Client: The target is annotated as 3-isopropylmalate dehydratase from Priestia, and the chain shown may be only one domain of it. The binder is a nanobody. Both are numbered straight along the chain shown, so the nanobody's numbers follow no antibody scheme.
Target sequence: MSGAISIISIIPYTYVERKIKRTQKVTIQHSKDMCLYTDNIQTENDCFHINSIFDISYKCVSKESGFLYLHTNQGMFAYTIHTDPAAFIAAYKDIKKKG
Starting nanobody: QVQLVESGGGLVQAGGSLRLSCAASGYTSSDYWFGWFRQAPGKEREGVAAMDDSDGSTLYADSVKGRFTISRDKGKNTVYLQMDSLKPEDTATYYCAASLADRPRGGYAHWGQGTQVTVSS

Predicted complex (target, then binder):
Amino acid sequence: MSGAISIISIIPYTYVERKIKRTQKVTIQHSKDMCLYTDNIQTENDCFHINSIFDISYKCVSKESGFLYLHTNQGMFAYTIHTDPAAFIAAYKDIKKKG
Amino acid sequence: QVQLVESGGGLVQAGGSLRLSCAASGYTSSDYWFGWFRQAPGKEREGVAAMDDSDGSTLYADSVKGRFTISRDKGKNTVYLQMDSLKPEDTATYYCAASLADRPRGGYAHWGQGTQVTVSS
């Protein structure tokens, strides 16, 4: 039996990095994955234990973009997304019901 | 920039009610999320309630659903936490917090100093 950890749900998010090159402002957009596992949500820079998250919500900004909010015991964390988060949020809520 | 000052804490008997206030100053036209958090001695801080100021949407921790209500009075620049059916396990220091809703930065950017709530049995 492999010890592989299975991703239950995944949603990409983006963030913007601003740099100064030759006295010009340059904007770089990055795309990363938010991965839901049975006991945590993993992003590039953070790991949130499921028990530290009391809710996840979404606010639509445009037809194809919005903010996904993780409401945690350590504060609210916001991620820019460009895909429908419904399946990700539903998977999270299913885990919270069984935990 | 936003500054937050909590008030309204105190000693109350189990089953009682208390209303916390969070006076916000330096409020801009930007949209904010407001939140209430609490920390009991020897425990980690936990989220209690959150509200999106732009549309009034609210969220609650399971432990307080049906008992606590977050609300906002924009005319007085005040965020409230109405706490009903209080239990000894609600005893904690309560903190108000705010973060910009349309400029994500991880965590709440502004925090109050806290107000003590003690619920006796």
């Amino acid at each position: 039996m492999s010890g592989a950890i299975s991703i239950i749900s995944i949603i990409p998010y983006t963030y913007v990095e601003r740099k100064i090159k030759r006295t010009q402002k340059v904007t770089i957009q990055h795309s990363k994955d938010m991965c839901l596992y049975t006991d945590n949500i993993q992003t590039e820079n953070d790991c949130f234990h499921i028990n530290s998250i009391f809710d996840i919500s979404y606010k639509c900004v445009s037809k194809e973009s919005g903010f996904l909010y993780l409401h945690t015991n350590q504060g609210m964390f916001a991620y820019t997304i460009h895909t429908d988060p419904a399946a990700f949020i539903a998977a999270y809520k299913d885990i919270k019901k069984k935990g | 920039q936003v500054q937050l000052v909590e008030s309204g804490g105190g000693l109350v008997q189990a089953g009682g009610s208390l209303r916390l206030s969070c006076a916000a100053s330096g409020y801009t036209s930007s949209d904010y999320w407001f939140g209430w958090f609490r920390q009991a001695p020897g425990k980690e801080r936990e989220g209690v309630a959150a509200m999106d100021d732009s549309d009034g949407s609210t969220l609650y921790a399971d432990s307080v659903k049906g008992r606590f209500t977050i609300s906002r009075d924009k005319g007085k620049n005040t965020v409230y936490l109405q706490m009903d059916s209080l239990k000894p396990e609600d005893t904690a220091t309560y903190y108000c917090a705010a973060s910009l809703a349309d400029r994500p930065r991880g965590g709440y950017a502004h925090w109050g100093q806290g107000t003590q709530v003690t619920v006796s049995s």
Where on the target does it sit?

Consultant: On a patch of strands joined by a loop. The strands offer the target's F54, D55, S57, K59, F67, Y69, H71, T72, M76, F77, A78 and T80; the loop offers N73, Q74 and G75. It is largely greasy and aromatic, with a positive charge at K59. Structures and binding effects alike are computed, by modelling each interface and scoring it; nothing here is measured.

Client: What does the starting binder do there?

Consultant: In CDR1, the binder's W33 lies against the target's Y69, H71 and M76. In CDR2, D52 forms a salt bridge with K59, S54 hydrogen-bonds to K59, and L59 covers D55 and H71. In CDR3, D102 and P104 rest on F67, while the backbone of A101 hydrogen-bonds to Y69. Framework residues F37 and G47 meet the loop at N73.

Client: Take the mutant with S57K in CDR2 and S99T in CDR3. Does it outperform the starting design at binding?

Consultant: Yes, it is predicted to outperform it, so both substitutions enter the working design. S57 has no lasting target contact, and K57 only grazes the target's S57 and Y58. Position 99 touches M76 lightly before and after. Elsewhere, the binder's R45 gains a hydrogen bond to the backbone of N73, and R105 a salt bridge with D46. Those gains may explain the result, but the two substitutions can't be separated.

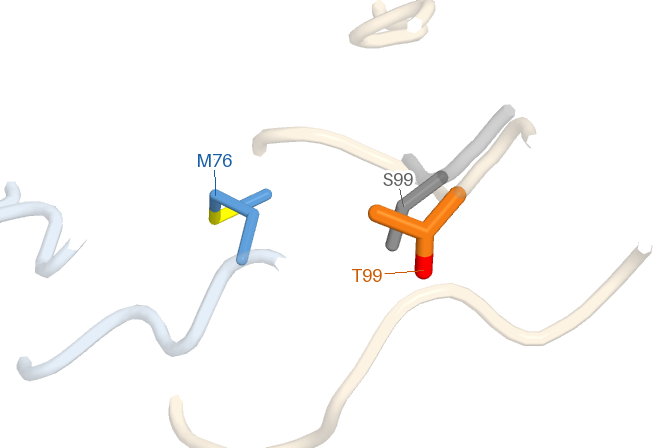
Close-up of S99T near the target's M76, with the old side chain gray, the new one orange and the target blue. Dashes in these pictures mark polar contacts in a single prediction; the text goes by what most predictions agree on, which may be fewer bonds.

Client: Next, D55S in CDR2 with R105E in CDR3. Is this mutant predicted to be an improvement on the working design?

Consultant: No, a large step backward is predicted, and the working design stays as it was. D55 only brushes K59, and S55 loses even that. R105 pairs with the target's D46; E105 keeps the backbone hydrogen bond with A78 but not the salt bridge. A negative side chain near D46 probably repels it, though D55S may contribute.

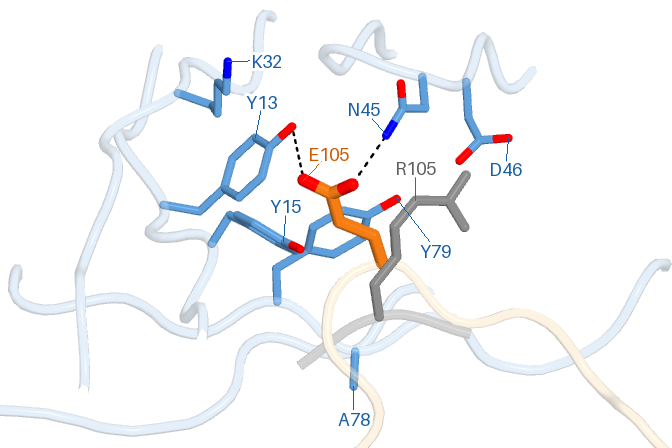
Close-up of R105E, with the target's D46, A78 and N45 among the residues drawn.

Client: What is the effect of L59Y, in CDR2, on affinity?

Consultant: Affinity is predicted to decrease, so L59 stays. Y59 still covers the target's D55, S57 and H71, and adds a hydrogen bond to S57. But F37 loses its packing on N73, and R45 its hydrogen bond to that residue's backbone. The bulkier, more polar side chain perhaps costs more at the loop than it earns locally.

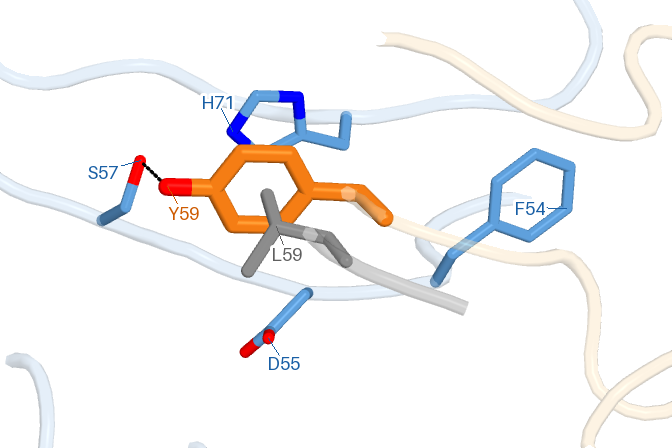
Close-up of L59Y beside the target's F54, D55, S57 and H71.

Client: Would T99P plus R105Y, both in CDR3, strengthen the grip on the target?

Consultant: No, the grip is predicted to weaken greatly, and neither substitution is kept. T99 touches M76 lightly, while R105 holds D46 and A78. The model places neither replacement reliably, so new contacts can't be read. Tyrosine cannot replace arginine's positive charge beside D46, and proline's rigidity may also disturb the loop; the shares are unknown.

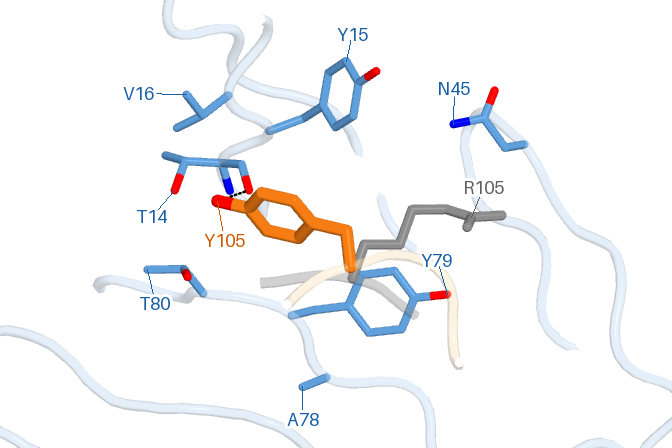
Close-up of R105Y, with the target's N45, A78 and Y79 among the residues drawn.

Client: Weaker or stronger: the binder with L59I?

Consultant: Neither; binding is predicted to be about the same, and the working design keeps L59. I59 still packs against the target's D55 and H71, exchanging S57 for F54. Isoleucine is as greasy as leucine and similar in size, which probably explains the small effect.

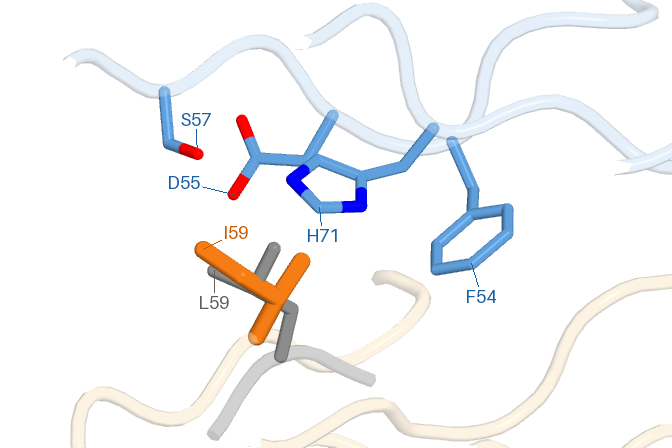
Close-up of L59I beside the target's F54, D55, S57 and H71.

Client: Does the mutant with R103G and R105Y, both in CDR3, outperform the working design?

Consultant: No, it is predicted to underperform, and both arginines remain. Position 103 only skims A78 either way. Y105 gives up the salt bridge with D46 and the backbone bond with A78, and lies instead on the target's Y13, N45 and Y79. The new packing seemingly doesn't repay the lost charge pair, though R103G could also play a part.

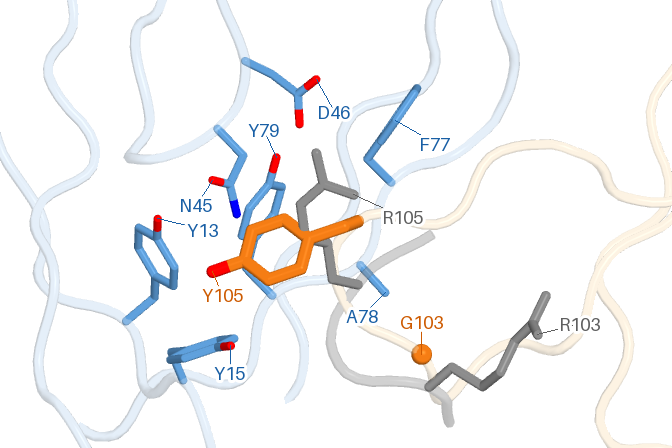
Close-up of R103G and R105Y, with the target's Y13, N45, D46 and Y79 among the residues drawn.

Client: Is G107I, in CDR3, predicted to be an improvement?

Consultant: No, a step backward is predicted, so G107 stays. G107 lightly meets the target's M76 and F77; I107 keeps only a slight touch on M76. Two gains appear nearby: A50 packs on F54, and G106 forms a backbone hydrogen bond with M76. They don't rescue the mutant, perhaps because a branched side chain is too bulky here.

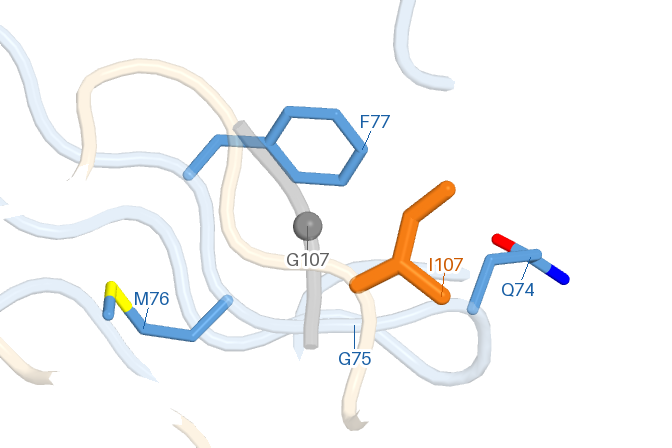
Close-up of G107I beside the target's Q74, G75, M76 and F77.

Client: What happens to affinity with W33A in CDR1 and S54Q in CDR2?

Consultant: A large decrease is predicted, and the working design is unchanged. W33 spreads over the target's Y69, H71 and M76, and S54 hydrogen-bonds to K59. Neither replacement has a dependable modelled position. Alanine lacks the broad aromatic surface that suits this greasy patch, a likely cause, but S54Q is not ruled out.

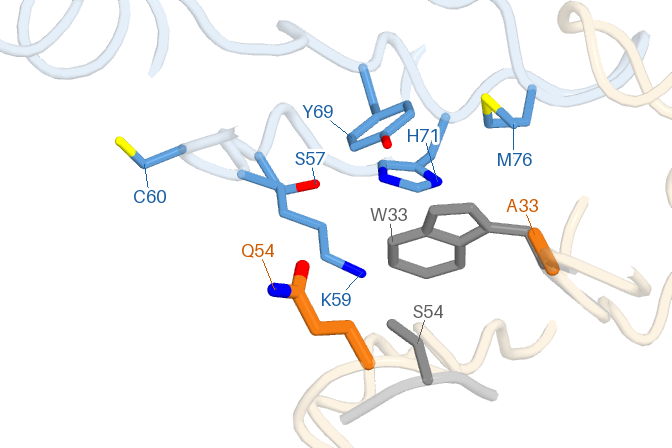
Close-up of W33A and S54Q, laid onto the earlier design's pose, near the target's K59, Y69, H71 and M76.

Client: Would L59E in CDR2 with R105W in CDR3 strengthen how the binder holds on?

Consultant: No, much weaker binding is predicted, and both substitutions are dropped. L59 rests on the target's D55, S57 and H71; R105 pairs with D46. The model gives neither new side chain a clear place. Glutamate puts a negative charge where leucine sat near D55, which is probably unfavorable, while tryptophan loses the positive charge facing D46.

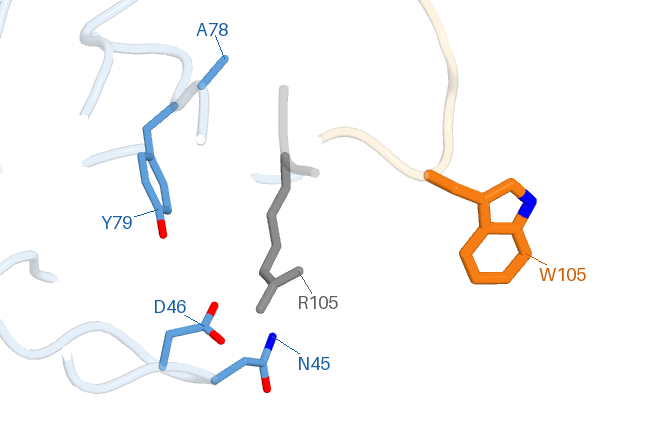
Close-up of R105W, laid onto the earlier design's pose, near the target's N45, D46, A78 and Y79.

Client: Weaker or stronger: S54Y in CDR2 together with G107A in CDR3?

Consultant: Neither, by prediction; they come out about level, and the working design is retained. Y54 swaps the hydrogen bond to K59 for a light touch, and A107 loses its slight contacts with M76 and F77. Y108 also leaves G75 and M76, while A101 gains packing on Y69. The gains and losses may offset, so this pair doesn't show what either does alone.

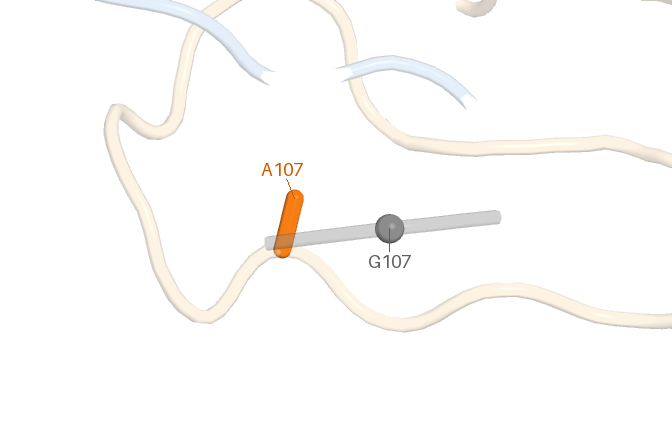
Close-up of G107A, with the old binder laid onto the new pose and no target residue near enough to draw.

Client: Does the L100Y mutant, changed in CDR3, outperform the working design?

Consultant: Yes, it is predicted to outperform it, and Y100 joins K57 and T99 in the working design. The contacts don't explain why. Position 100 just grazes M76 before and after, while D102 loses its packing on F67 and R105 its salt bridge with D46.

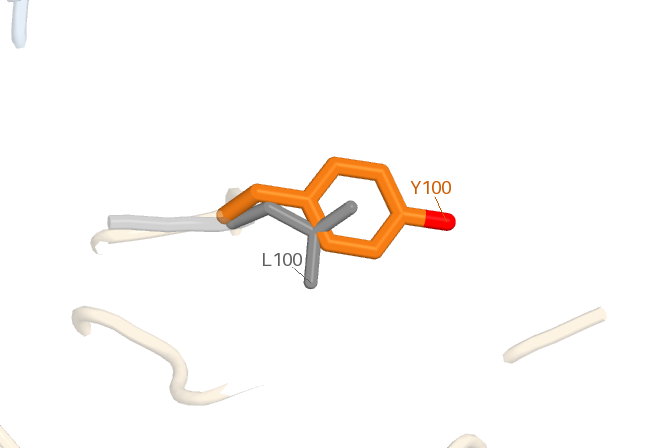
Close-up of L100Y, with no target residue near enough to draw.

Client: Is the mutant with A50P in CDR2 and D102R in CDR3 predicted to be an improvement?

Consultant: No, a large step backward is predicted, and the working design stands. A50 lightly touches the target's F54 and H71, and D102 touches F67. Neither replacement is placed with confidence. Proline's rigidity may upset CDR2, and D102R reverses a charge; which matters more is unknown.

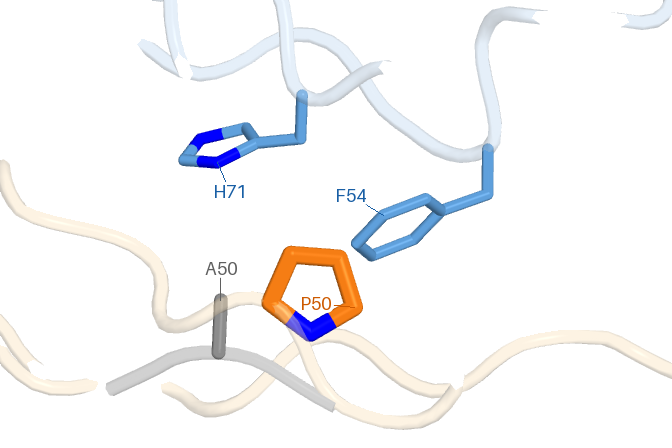
Close-up of A50P, laid onto the earlier design's pose, near the target's F54 and H71.

Client: How do K57S, which restores the starting residue in CDR2, and T99M in CDR3 affect affinity?

Consultant: Affinity is predicted to fall, so K57 and T99 stay. S57 loses the light contact with the target's S57 and Y58. M99 still packs on M76, as T99 does. The contacts offer no firm explanation, and the blame can't be divided.

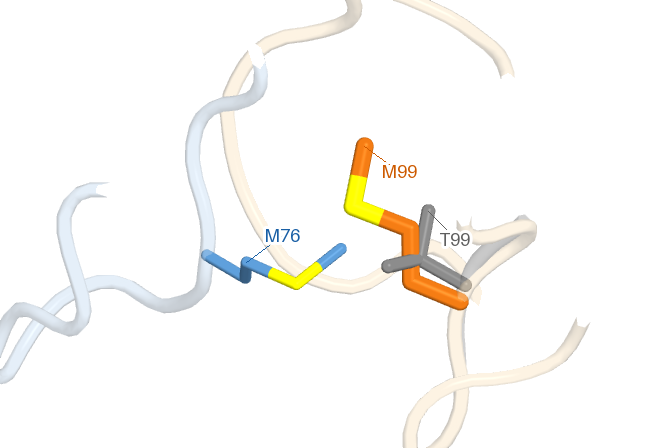
Close-up of T99M beside the target's M76.

Client: Would D31N in CDR1 and A101T in CDR3 strengthen the grip?

Consultant: No, a weaker grip is predicted, and neither is adopted. Position 31 has no lasting target contact before or after, and the backbone at 101 keeps its hydrogen bond to Y69. The listed contacts therefore leave the loss unexplained.

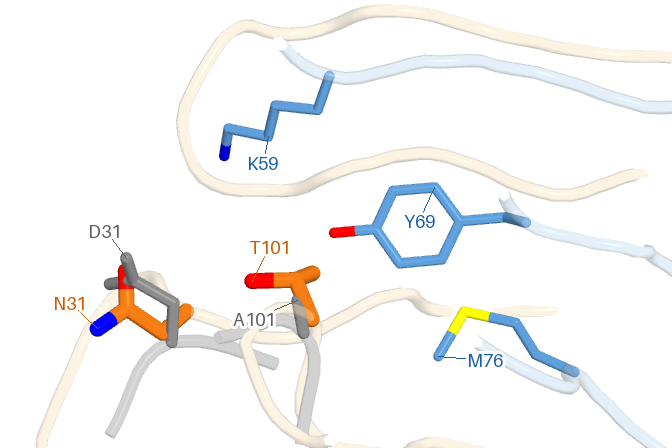
Close-up of D31N and A101T near the target's K59, Y69 and M76.

Client: Weaker or stronger: D52Y in CDR2 with R105G in CDR3?

Consultant: Stronger, by prediction, and both enter the working design. Y52 replaces the salt bridge to K59 with a hydrogen bond and packing against the same residue, while S54 loses its own bond to K59. R105 had only light contacts left, with its link to D46 already gone; G105 forms a backbone hydrogen bond with A78. Tyrosine's combination of aromatic surface and polar group plausibly suits K59, but R105G may share the credit.

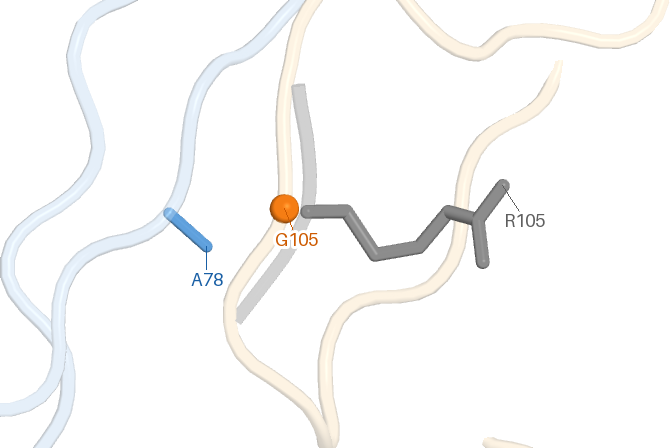
Close-up of R105G beside the target's A78.

Client: Does the mutant with D102E and G107L, both in CDR3, outperform the working design?

Consultant: No, it is predicted to underperform badly, and both are rejected. E102 packs on F67, which D102 only touches, and R45 regains a hydrogen bond to the backbone of N73. L107 keeps light contact with Q74 and F77 but loses M76. Leucine's bulk in glycine's place is a possible cause, though D102E is not cleared.

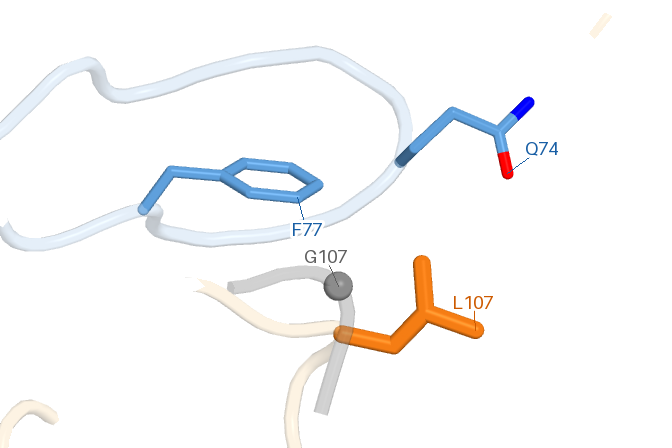
Close-up of G107L beside the target's Q74 and F77.

Client: So which design is best overall?

Consultant: The working design carrying S57K, S99T, L100Y, D52Y and R105G. It is predicted to bind far better than the start, with moderate confidence in its modelled interface.
Final nanobody: QVQLVESGGGLVQAGGSLRLSCAASGYTSSDYWFGWFRQAPGKEREGVAAMYDSDGKTLYADSVKGRFTISRDKGKNTVYLQMDSLKPEDTATYYCAATYADRPGGGYAHWGQGTQVTVSS
In that model, D31 forms a salt bridge with the target's K59, beside Y52. W33 still covers Y69, H71 and M76, and T99 packs on M76.

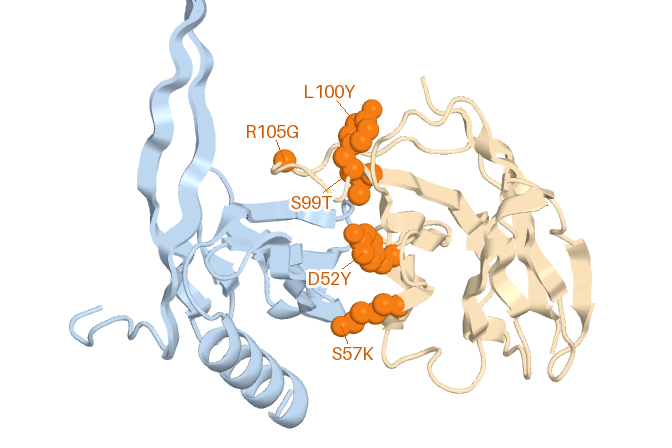
The whole final complex, target pale blue and binder pale orange, with the side chains that differ from the start as orange spheres.

Client: What does this target want from a binder?

Consultant: The predictions favor a broad aromatic side chain at 33, over Y69, H71 and M76; losing it came with a severe drop, though alongside S54Q. At 59 they favor a greasy, medium-sized residue: leucine and isoleucine are about equal, tyrosine is worse, and glutamate fares badly in a pair. Near K59, tyrosine at 52 looks good, but was tested only with R105G.

Client: And in CDR3?

Consultant: Keep 107 small. Isoleucine alone is predicted to hurt, leucine does badly in a pair, and alanine is tolerated in one. Tyrosine at 100 is favored on its own, for reasons the contacts don't show. At 105, avoid glutamate, tyrosine and tryptophan, which all appear in weaker pairs; glycine appears in a stronger one, after the salt bridge to D46 had gone. Keep D102, since both pairs that changed it fared much worse. Lysine at 57 and threonine at 99 are favored together, their separate shares unknown.